# Designing a minibinder against a bacterial TPR repeat

The target was a TPR repeat from bacteria.

Target sequence: MKTIYGIIAHTVFALTLTLSQTAAASADNTQENTGIHAAMKLYSQALPLDIDSPKRAELLDQSASILQNVIENNPESLEAHRKLMGVYLLKQDYSNGIRTMQSAITLSPEDPKLFITLAFLYEHSGAFEYAKAMLNQALALDPNQKIAKEYKIVIQQKIDALNMDQLHKGKKLMGANHGKPADTTHPPIDPK

Starting binder: DDDEDEAILLLLLRRYRRDDRRYDDDDDDDDDDDDRRRRRRRRIRESLAELIIYFANFIDPDD

A model of the two together, with the target as the first chain:
């Protein structure tokens, strides 16, 4: 029956649909802000706890889970990526930290802090040459970045120490590309 | 403030650099001293944890 009843139903449906779309968009922005604040509250509760505390691990797991959900719903949120990176640092979860930083770099490829942080993750994953490459990229973006300058010295010292230790133990240097040429051939003069 | 966080991180990196050099790795087969080894591992973990906190602050874009 197409009378006042049909007109009212059509208007209510259109208004409901519009309100639902607006509420969904507002809920996404609200969920981003609420999620980040909730995750950071958990992060702050974890900070003073002993590093071996199960409670600390639980708080950091919860914080990471919230931030992962924020990023899933807001993949362009640099703030959520940086906060999640902080959580992965506290967890010492370097593989997830690397993935998080790689995503953050696609969002902000001109921020030297992201490359410096990625260098830290590579260092603690044992990938010292990758860490050095990230610090060089940070210095290409900002040649006066004090953290990158100091940290590159740290990384180079680890690389040098590892090379000296392997040379001292008589192990071959890594490949022809990275090894020193072994130019001291000592033919045994003549064993008696 | 970003400048303060950077300054603290720089100081901690310089300490990290110094401590790494002074790690005489005397863990050799001579040790009857499990307590000493345990304290050293804990000290290393706690130093890393402090550095990590300031690194996390360093990447925070806010002030």
């Amino acid at each position: 029956m197409k009378t006042i009843y049909g007109i009212i139903a059509h208007t209510v449906f259109a208004l409901t649909l519009t309100l639902s779309q607006t509420a969904a968009a507002s809920a996404d922005n609200t969920q981003e802000n609420t999620g980040i604040h909730a995750a950071m509250k958990l992060y702050s509760q974890a900070l003073p706890l002993d590093i071996d505390s199960p409670k600390r691990a639980e708080l950091l797991d919860q914080s990471a889970s919230i931030l992962q959900n924020v990023i899933e719903n807001n993949p362009e949120s640099l703030e959520a990526h940086r906060k999640l990176m902080g959580v992965y640092l506290l967890k010492q979860d370097y593989s997830n930290g690397i993935r998080t930083m790689q995503s953050a770099i696609t969002l902000s490829p001109e921020d030297p802090k992201l490359f410096i942080t990625l260098a830290f993750l590579y260092e603690h994953s044992g990938a010292f040459e990758y860490a050095k490459a990230m610090l060089n990229q940070a210095l290409a973006l900002d040649p006066n970045q004090k953290i990158a300058k100091e940290y590159k010295i740290v990384i180079q010292q680890k690389i040098d120490a590892l090379n000296m230790d392997q040379l001292h133990k008589g192990k071959k240097l890594m490949g022809a590309n990275h090894g020193k040429p072994a130019d001291t051939t000592h033919p045994p003069i003549d064993p008696k | 403030d970003d400048d303060e966080d950077e300054a603290i991180l720089l100081l901690l990196l310089r300490r990290y650099r110094r401590d790494d050099r002074r790690y005489d790795d005397d863990d050799d087969d001579d040790d009857d001293d499990d307590d000493r080894r345990r304290r050293r591992r804990r000290r290393i973990r706690e130093s890393l944890a402090e550095l990590i906190i300031y690194f996390a602050n360093f990447i925070d874009p806010d002030d």

Every structure and outcome here was predicted by computer, and none came from an experiment.

## The nonpolar contacts of the two helices

The first candidate carried L9Y, Y16T and I59S. In the binder's first helix, L9 had rested on the target's I147, while Y16 had hydrogen-bonded to the target's E123 and lain against V154 and K158. I59, in the binder's second helix, had touched the target's R82, M85 and T117. The candidate was predicted to bind far more weakly than the start, which remained the running best. The model could not place it reliably. Shrinking Y16 and I59 probably gave up nonpolar surface, though any of the edits could have been responsible.

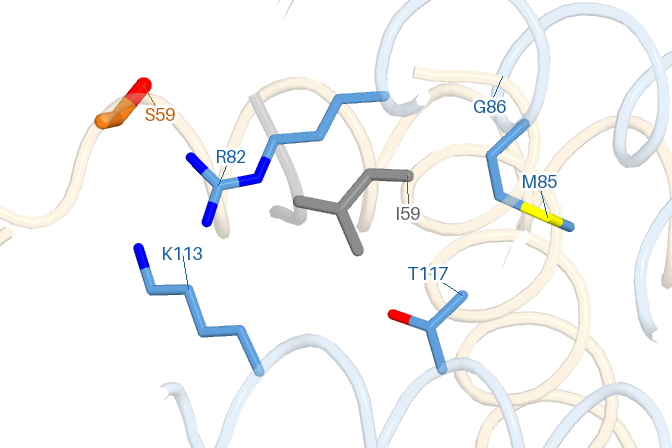
I59S is overlaid on the earlier design's pose near the target's R82, M85 and T117, with the old side chain gray, the new one orange and target residues blue. Here and below, any dashes link polar atoms that lie close in one sampled model; the text follows the consensus of the predictions, so the two can differ.

Next came L10F, R17Q and L48M. The binder's L10 had sat against the target's K146, I147 and E150. R17 had formed a salt bridge with E150 and run alongside I153, V154 and Q157, and L48 had touched the target's H124. This candidate was expected to be a weaker binder and was dropped. With no dependable structure, the cause stayed open, but the replacements may have fitted less neatly than the leucines.

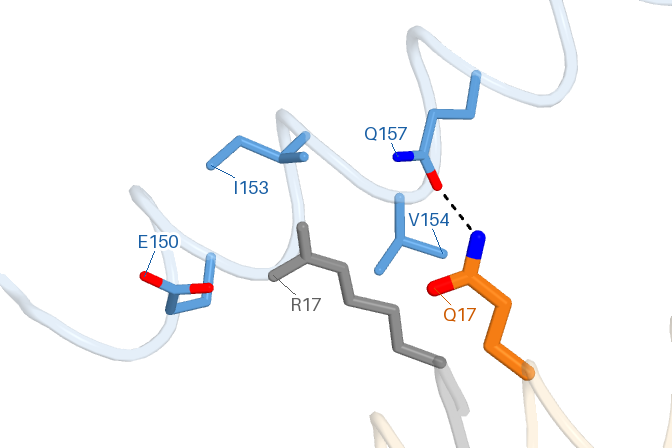
R17Q is shown with the target's E150, I153, V154 and Q157.

Candidate 3 paired R14K with F55A. The binder's R14 had been salt-bridged to the target's E150, and F55 had nestled among the target's I116, T117, F120 and Y151. By the model, the result was much less likely to bind, and it was set aside. No convincing complex emerged. Lysine keeps the positive charge, whereas alanine removes an entire ring, so a cavity at position 55 was the likelier explanation.

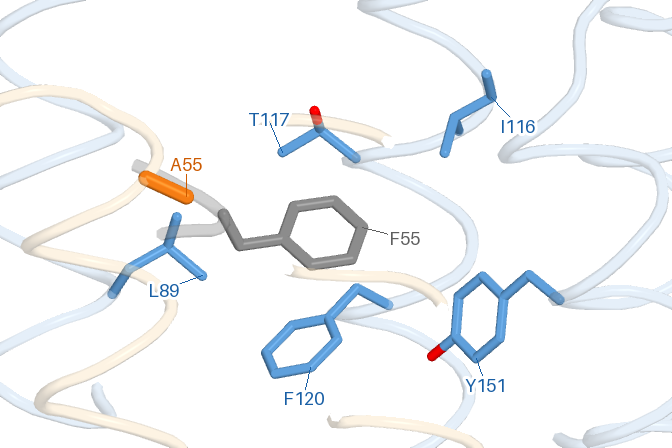
F55A is laid onto the earlier design's pose, beside the target's I116, T117, F120 and Y151.

Candidate 4 made the edits F55L and F58W. F55 had occupied that same patch around the target's F120. The binder's F58 had lain against the target's K113, I116 and I147, with a backbone hydrogen bond to K113. The candidate was predicted to bind far more tightly and became the running best. L55 now met the target's L89, T117 and F120, and W58 kept the partners of F58, while the binder's R17 lost touch with Q157. Tryptophan probably covered its site more fully, with leucine supplying enough nonpolar bulk next door. Neither edit was tried alone, so the credit belonged to the pair.

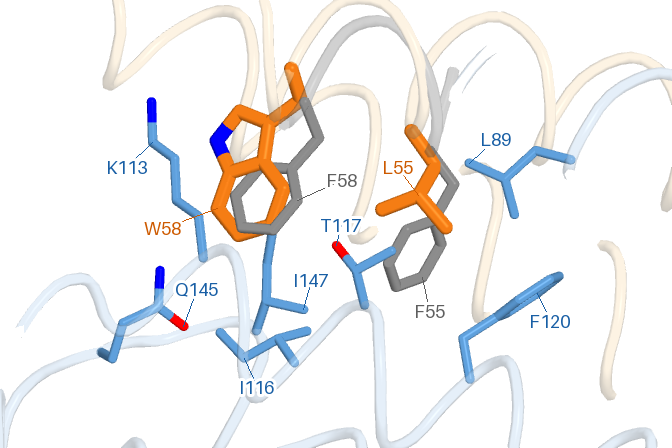
F58W and F55L appear among the target's L89, K113, I116, F120 and I147.

E6Y, R17V and W58H followed. The binder's E6 had hydrogen-bonded to the target's Q145 and touched I147, R17 had leaned on the target's V154, and W58 had covered K113, I116 and I147. A much weaker binder was expected, so the running best stood. The model found no trustworthy arrangement. Histidine is smaller and more polar than tryptophan and may have filled the site poorly, although losing the E6 hydrogen bond could also have mattered.

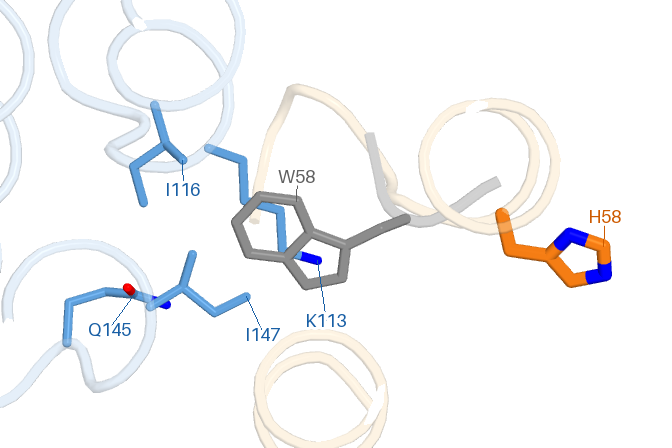
W58H is superimposed on the earlier design's pose, with the target's K113, I116 and I147.

## Around the target's D52, I147 and H124

Candidate 6 combined L13R and R45Y. The binder's L13 had rested on the target's Y151, and R45 had made a salt bridge with the target's D52. The model rated it less likely to bind, and it was not kept. R13 paired with the target's E150, Y45 touched the target's I51, and the binder shifted. Its D5 and I8 reached I147 and its L9 reached E150, but E6 left Q145 and I147, and D2 lost a salt bridge to K113. The new contacts apparently did not repay those given up.

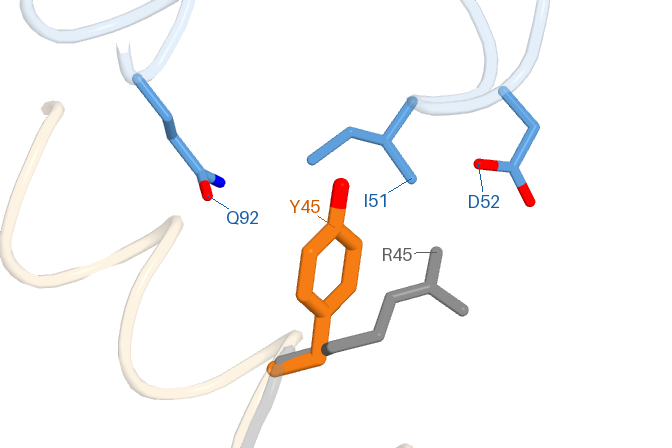
R45Y is drawn with the target's I51, D52 and Q92.

Then came L9P, R22H and L48A. The binder's L9 had touched the target's I147, R22 had touched P188 near the target's C-terminus, and L48 had contacted F120 and H124. Binding was predicted to be far weaker, and the edits were discarded. There was no reliable pose to inspect. Proline lacks the backbone NH that a helix needs, and alanine reaches much less far than leucine, so either could have explained the loss.

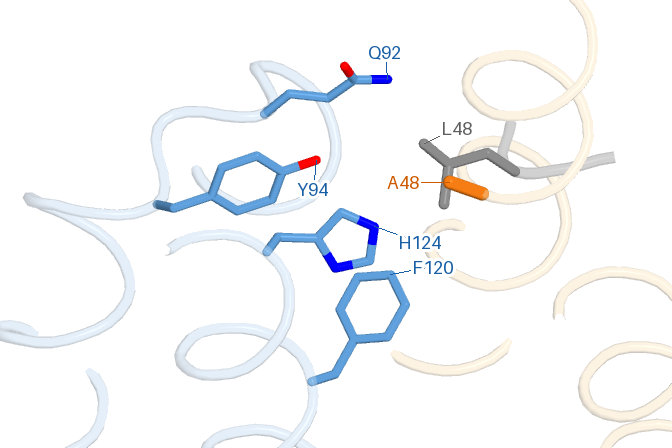
L48A is shown near the target's F120 and H124.

Candidate 8 introduced L9F, R21N and R45I. Of the binder's old residues, L9 had met the target's I147, R21 had had no steady partner, and R45 had paired with the target's D52. This one was expected to be a much weaker binder and went no further. F9 still touched I147, N21 stayed free, and I45 lay against the target's I51. The pose moved, separating the binder's D2 from K113 and its I52 from Q92. Both candidates that replaced R45 had shifted and lost ground, suggesting that its salt bridge helped position the binder, though the larger F9 may have contributed here.

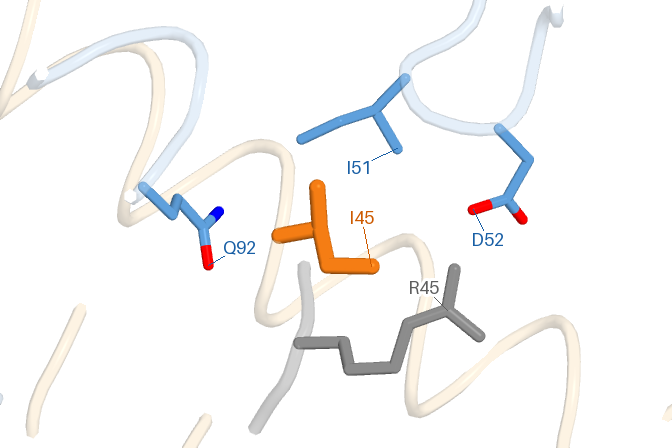
R45I appears beside the target's I51, D52 and Q92.

## The helix ends and the target's L89

Candidate 9 brought together R17E, I59L and D60N. The binder's R17 had touched the target's V154, and I59 had touched M85, K113 and T117. D60, in the loop after the second helix, had lain against the target's R82 and K83, forming a salt bridge with the latter. The candidate was expected to be a stronger binder and became the running best. E17 kept V154 and gained a salt bridge to the target's K158, despite sitting near the like-charged E123. L59 touched only M85, and N60 stayed against R82 and K83 while hydrogen-bonding to the R82 backbone. The binder's Y16 lost a hydrogen bond to H124. The new polar contacts may have outweighed the losses, but no single edit could claim the gain.

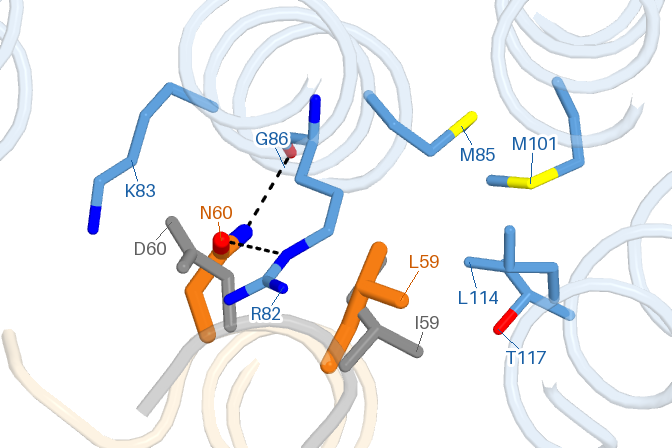
I59L and D60N are shown with the target's R82, K83, M85 and T117.

I52S and P61T came next. The binder's I52 had sat among the target's L89, L90, Q92 and F120, while P61 had only grazed R82. Predicted binding was about the same, and the running best was retained. S52 touched just L89, and T61 hydrogen-bonded to the target's K113. The binder's R42 gained salt bridges to the target's D50 and D52, while its E46 came near the like-charged D50. The added polar contacts may have offset the lost packing, or I52 may have mattered less than it appeared to.

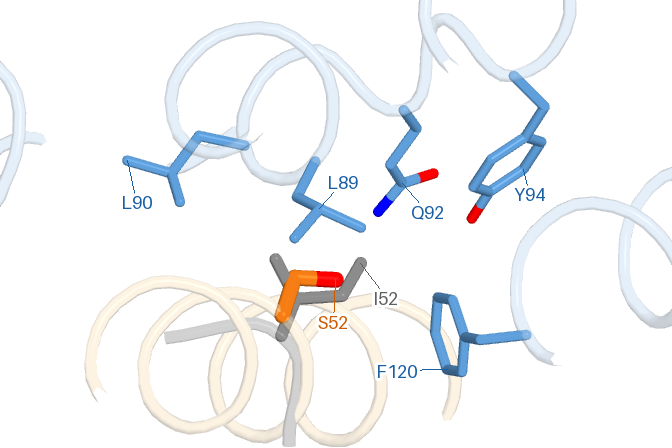
I52S is drawn among the target's L89, L90, Q92 and F120.

Candidate 11 joined I52S to L13M and A49D. I52 had held the contacts just described, while the binder's L13 had touched the target's Y151 and A49 had brushed the target's I51. By the model, it was about as likely to bind as the running best, which stayed. S52 again kept only L89, M13 spanned I147 and Y151, and D49 met I51 and formed a salt bridge with the target's R56. The binder's R42 reached D50, I51 and D52, while L10 lost K146. Serine thus seemed tolerable at 52, at least with new salt bridges nearby.

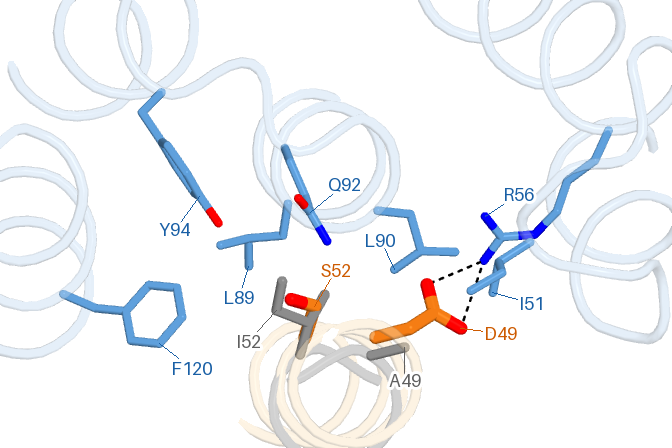
I52S and A49D are shown with the target's I51, R56, L89 and F120.

## From the target's Y151 to R82

Candidate 12 carried L10Q, Y16S and W58E. The binder's L10 had contacted the target's K146, I147 and E150, Y16 had touched H124, and W58 had covered K113, I116 and I147. It was predicted to bind far more weakly and was dropped. The model could not settle on a complex. Every edit replaced a largely nonpolar side chain with a polar one, probably leaving too little surface to bury against the target.

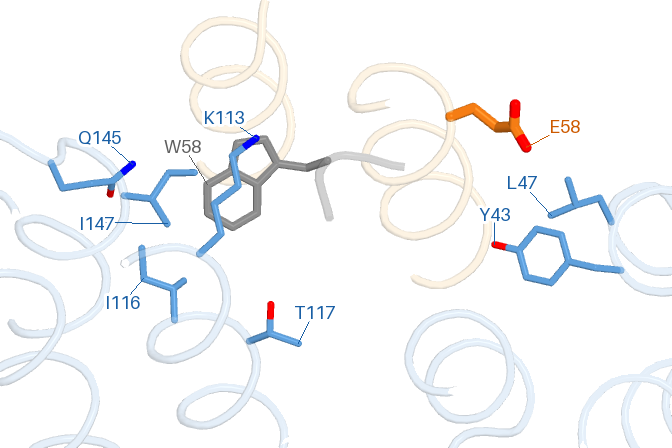
W58E is overlaid on the earlier design's pose, near the target's K113, I116 and I147.

L13M then appeared with D31R. The binder's L13 had rested on the target's Y151, and D31, in the connecting loop, had made no lasting target contact. The expected binding strength hardly changed, so neither edit was adopted. M13 touched I147 and Y151, the binder's L10 again lost K146, and R31 remained unengaged. Methionine seemed an even trade for leucine, being similarly nonpolar and close in size.

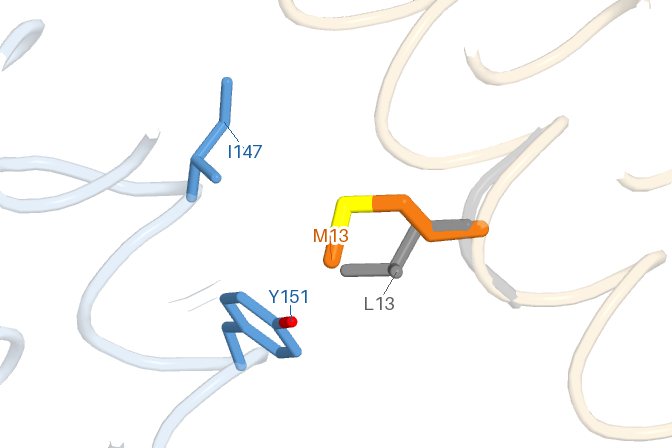
L13M is drawn with the target's I147 and Y151.

Candidate 14 coupled W58E with N60Q. W58 had lain against the target's K113, I116 and I147, and the binder's N60 had touched R82 and K83, with a hydrogen bond to the R82 backbone. The model judged it far less likely to bind, and the running best held. No credible pose resulted. Glutamine's extra length may have spoiled the hydrogen bond, but the stronger suspect was W58E, since every candidate with a smaller, polar residue at 58 had fared badly.

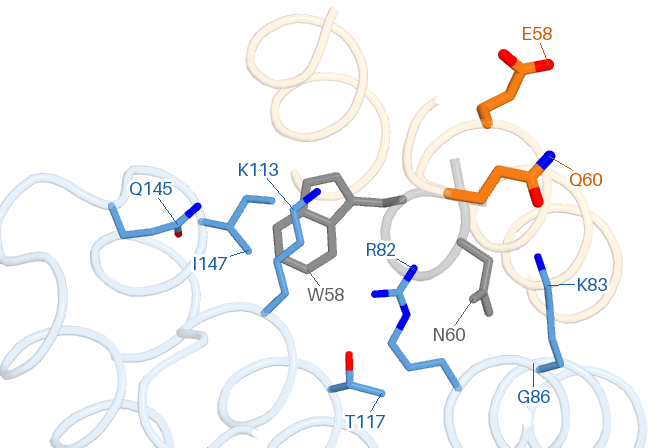
N60Q and W58E are laid onto the earlier design's pose, with the target's R82, K83, K113 and I147.

Candidate 15 made the edits E17D and L59V. The binder's E17 had touched the target's V154 and paired with K158, close to E123, while L59 had contacted M85. It was predicted to bind about as tightly as the running best and did not replace it. D17 only skimmed V154 and K158, whereas V59 touched M85 and T117 and made a backbone hydrogen bond to R82. Either the changes balanced out, or the salt bridge from position 17 contributed little.

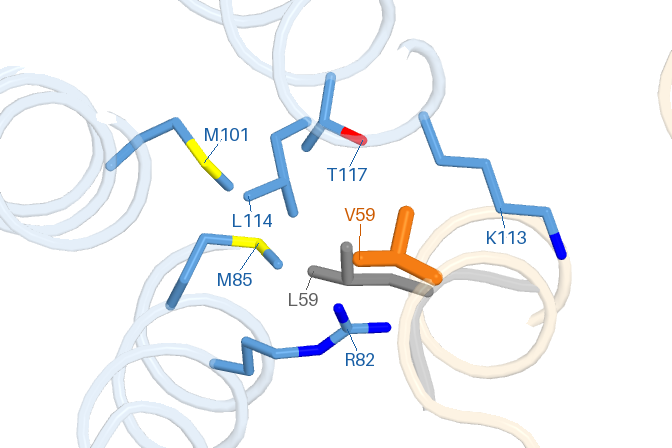
L59V is shown with the target's R82, M85 and T117.

## The whole interface

The overall best was candidate 9, which differed from the start by R17E, F55L, F58W, I59L and D60N. Its interface was modelled with confidence, and it was predicted to bind far more tightly than the starting design.

Final binder: DDDEDEAILLLLLRRYERDDRRYDDDDDDDDDDDDRRRRRRRRIRESLAELIIYLANWLNPDD

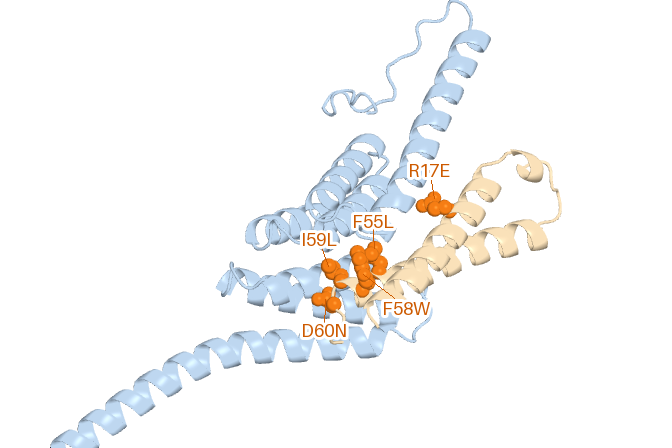
The final complex has the target in pale blue and the binder in pale orange, with orange spheres marking the side chains that differ from the start.

For this target, the predictions favored a nonpolar core, above all the pairing of binder W58, against the target's K113, I116 and I147, with L55, against L89 and F120. They also favored an aliphatic residue at binder position 59 for the target's M85, and leucine or methionine at 13 for Y151. No candidate improved on the binder's L9 and L10 by I147, or its Y16 and L48 by H124.

Around that core, the favored design kept binder R45 for the target's D52 and E6 for Q145, and placed an acidic residue at 17 near K158 and asparagine at 60 by the R82 backbone. Binder position 52 tolerated serine alongside other edits. The changes to avoid, although always tested in combination, were a smaller polar residue at 58, alanine at 55 or 48, serine at 59, a shortened side chain at 16, proline or an aromatic ring at 9, and loss of the positive charge at 45.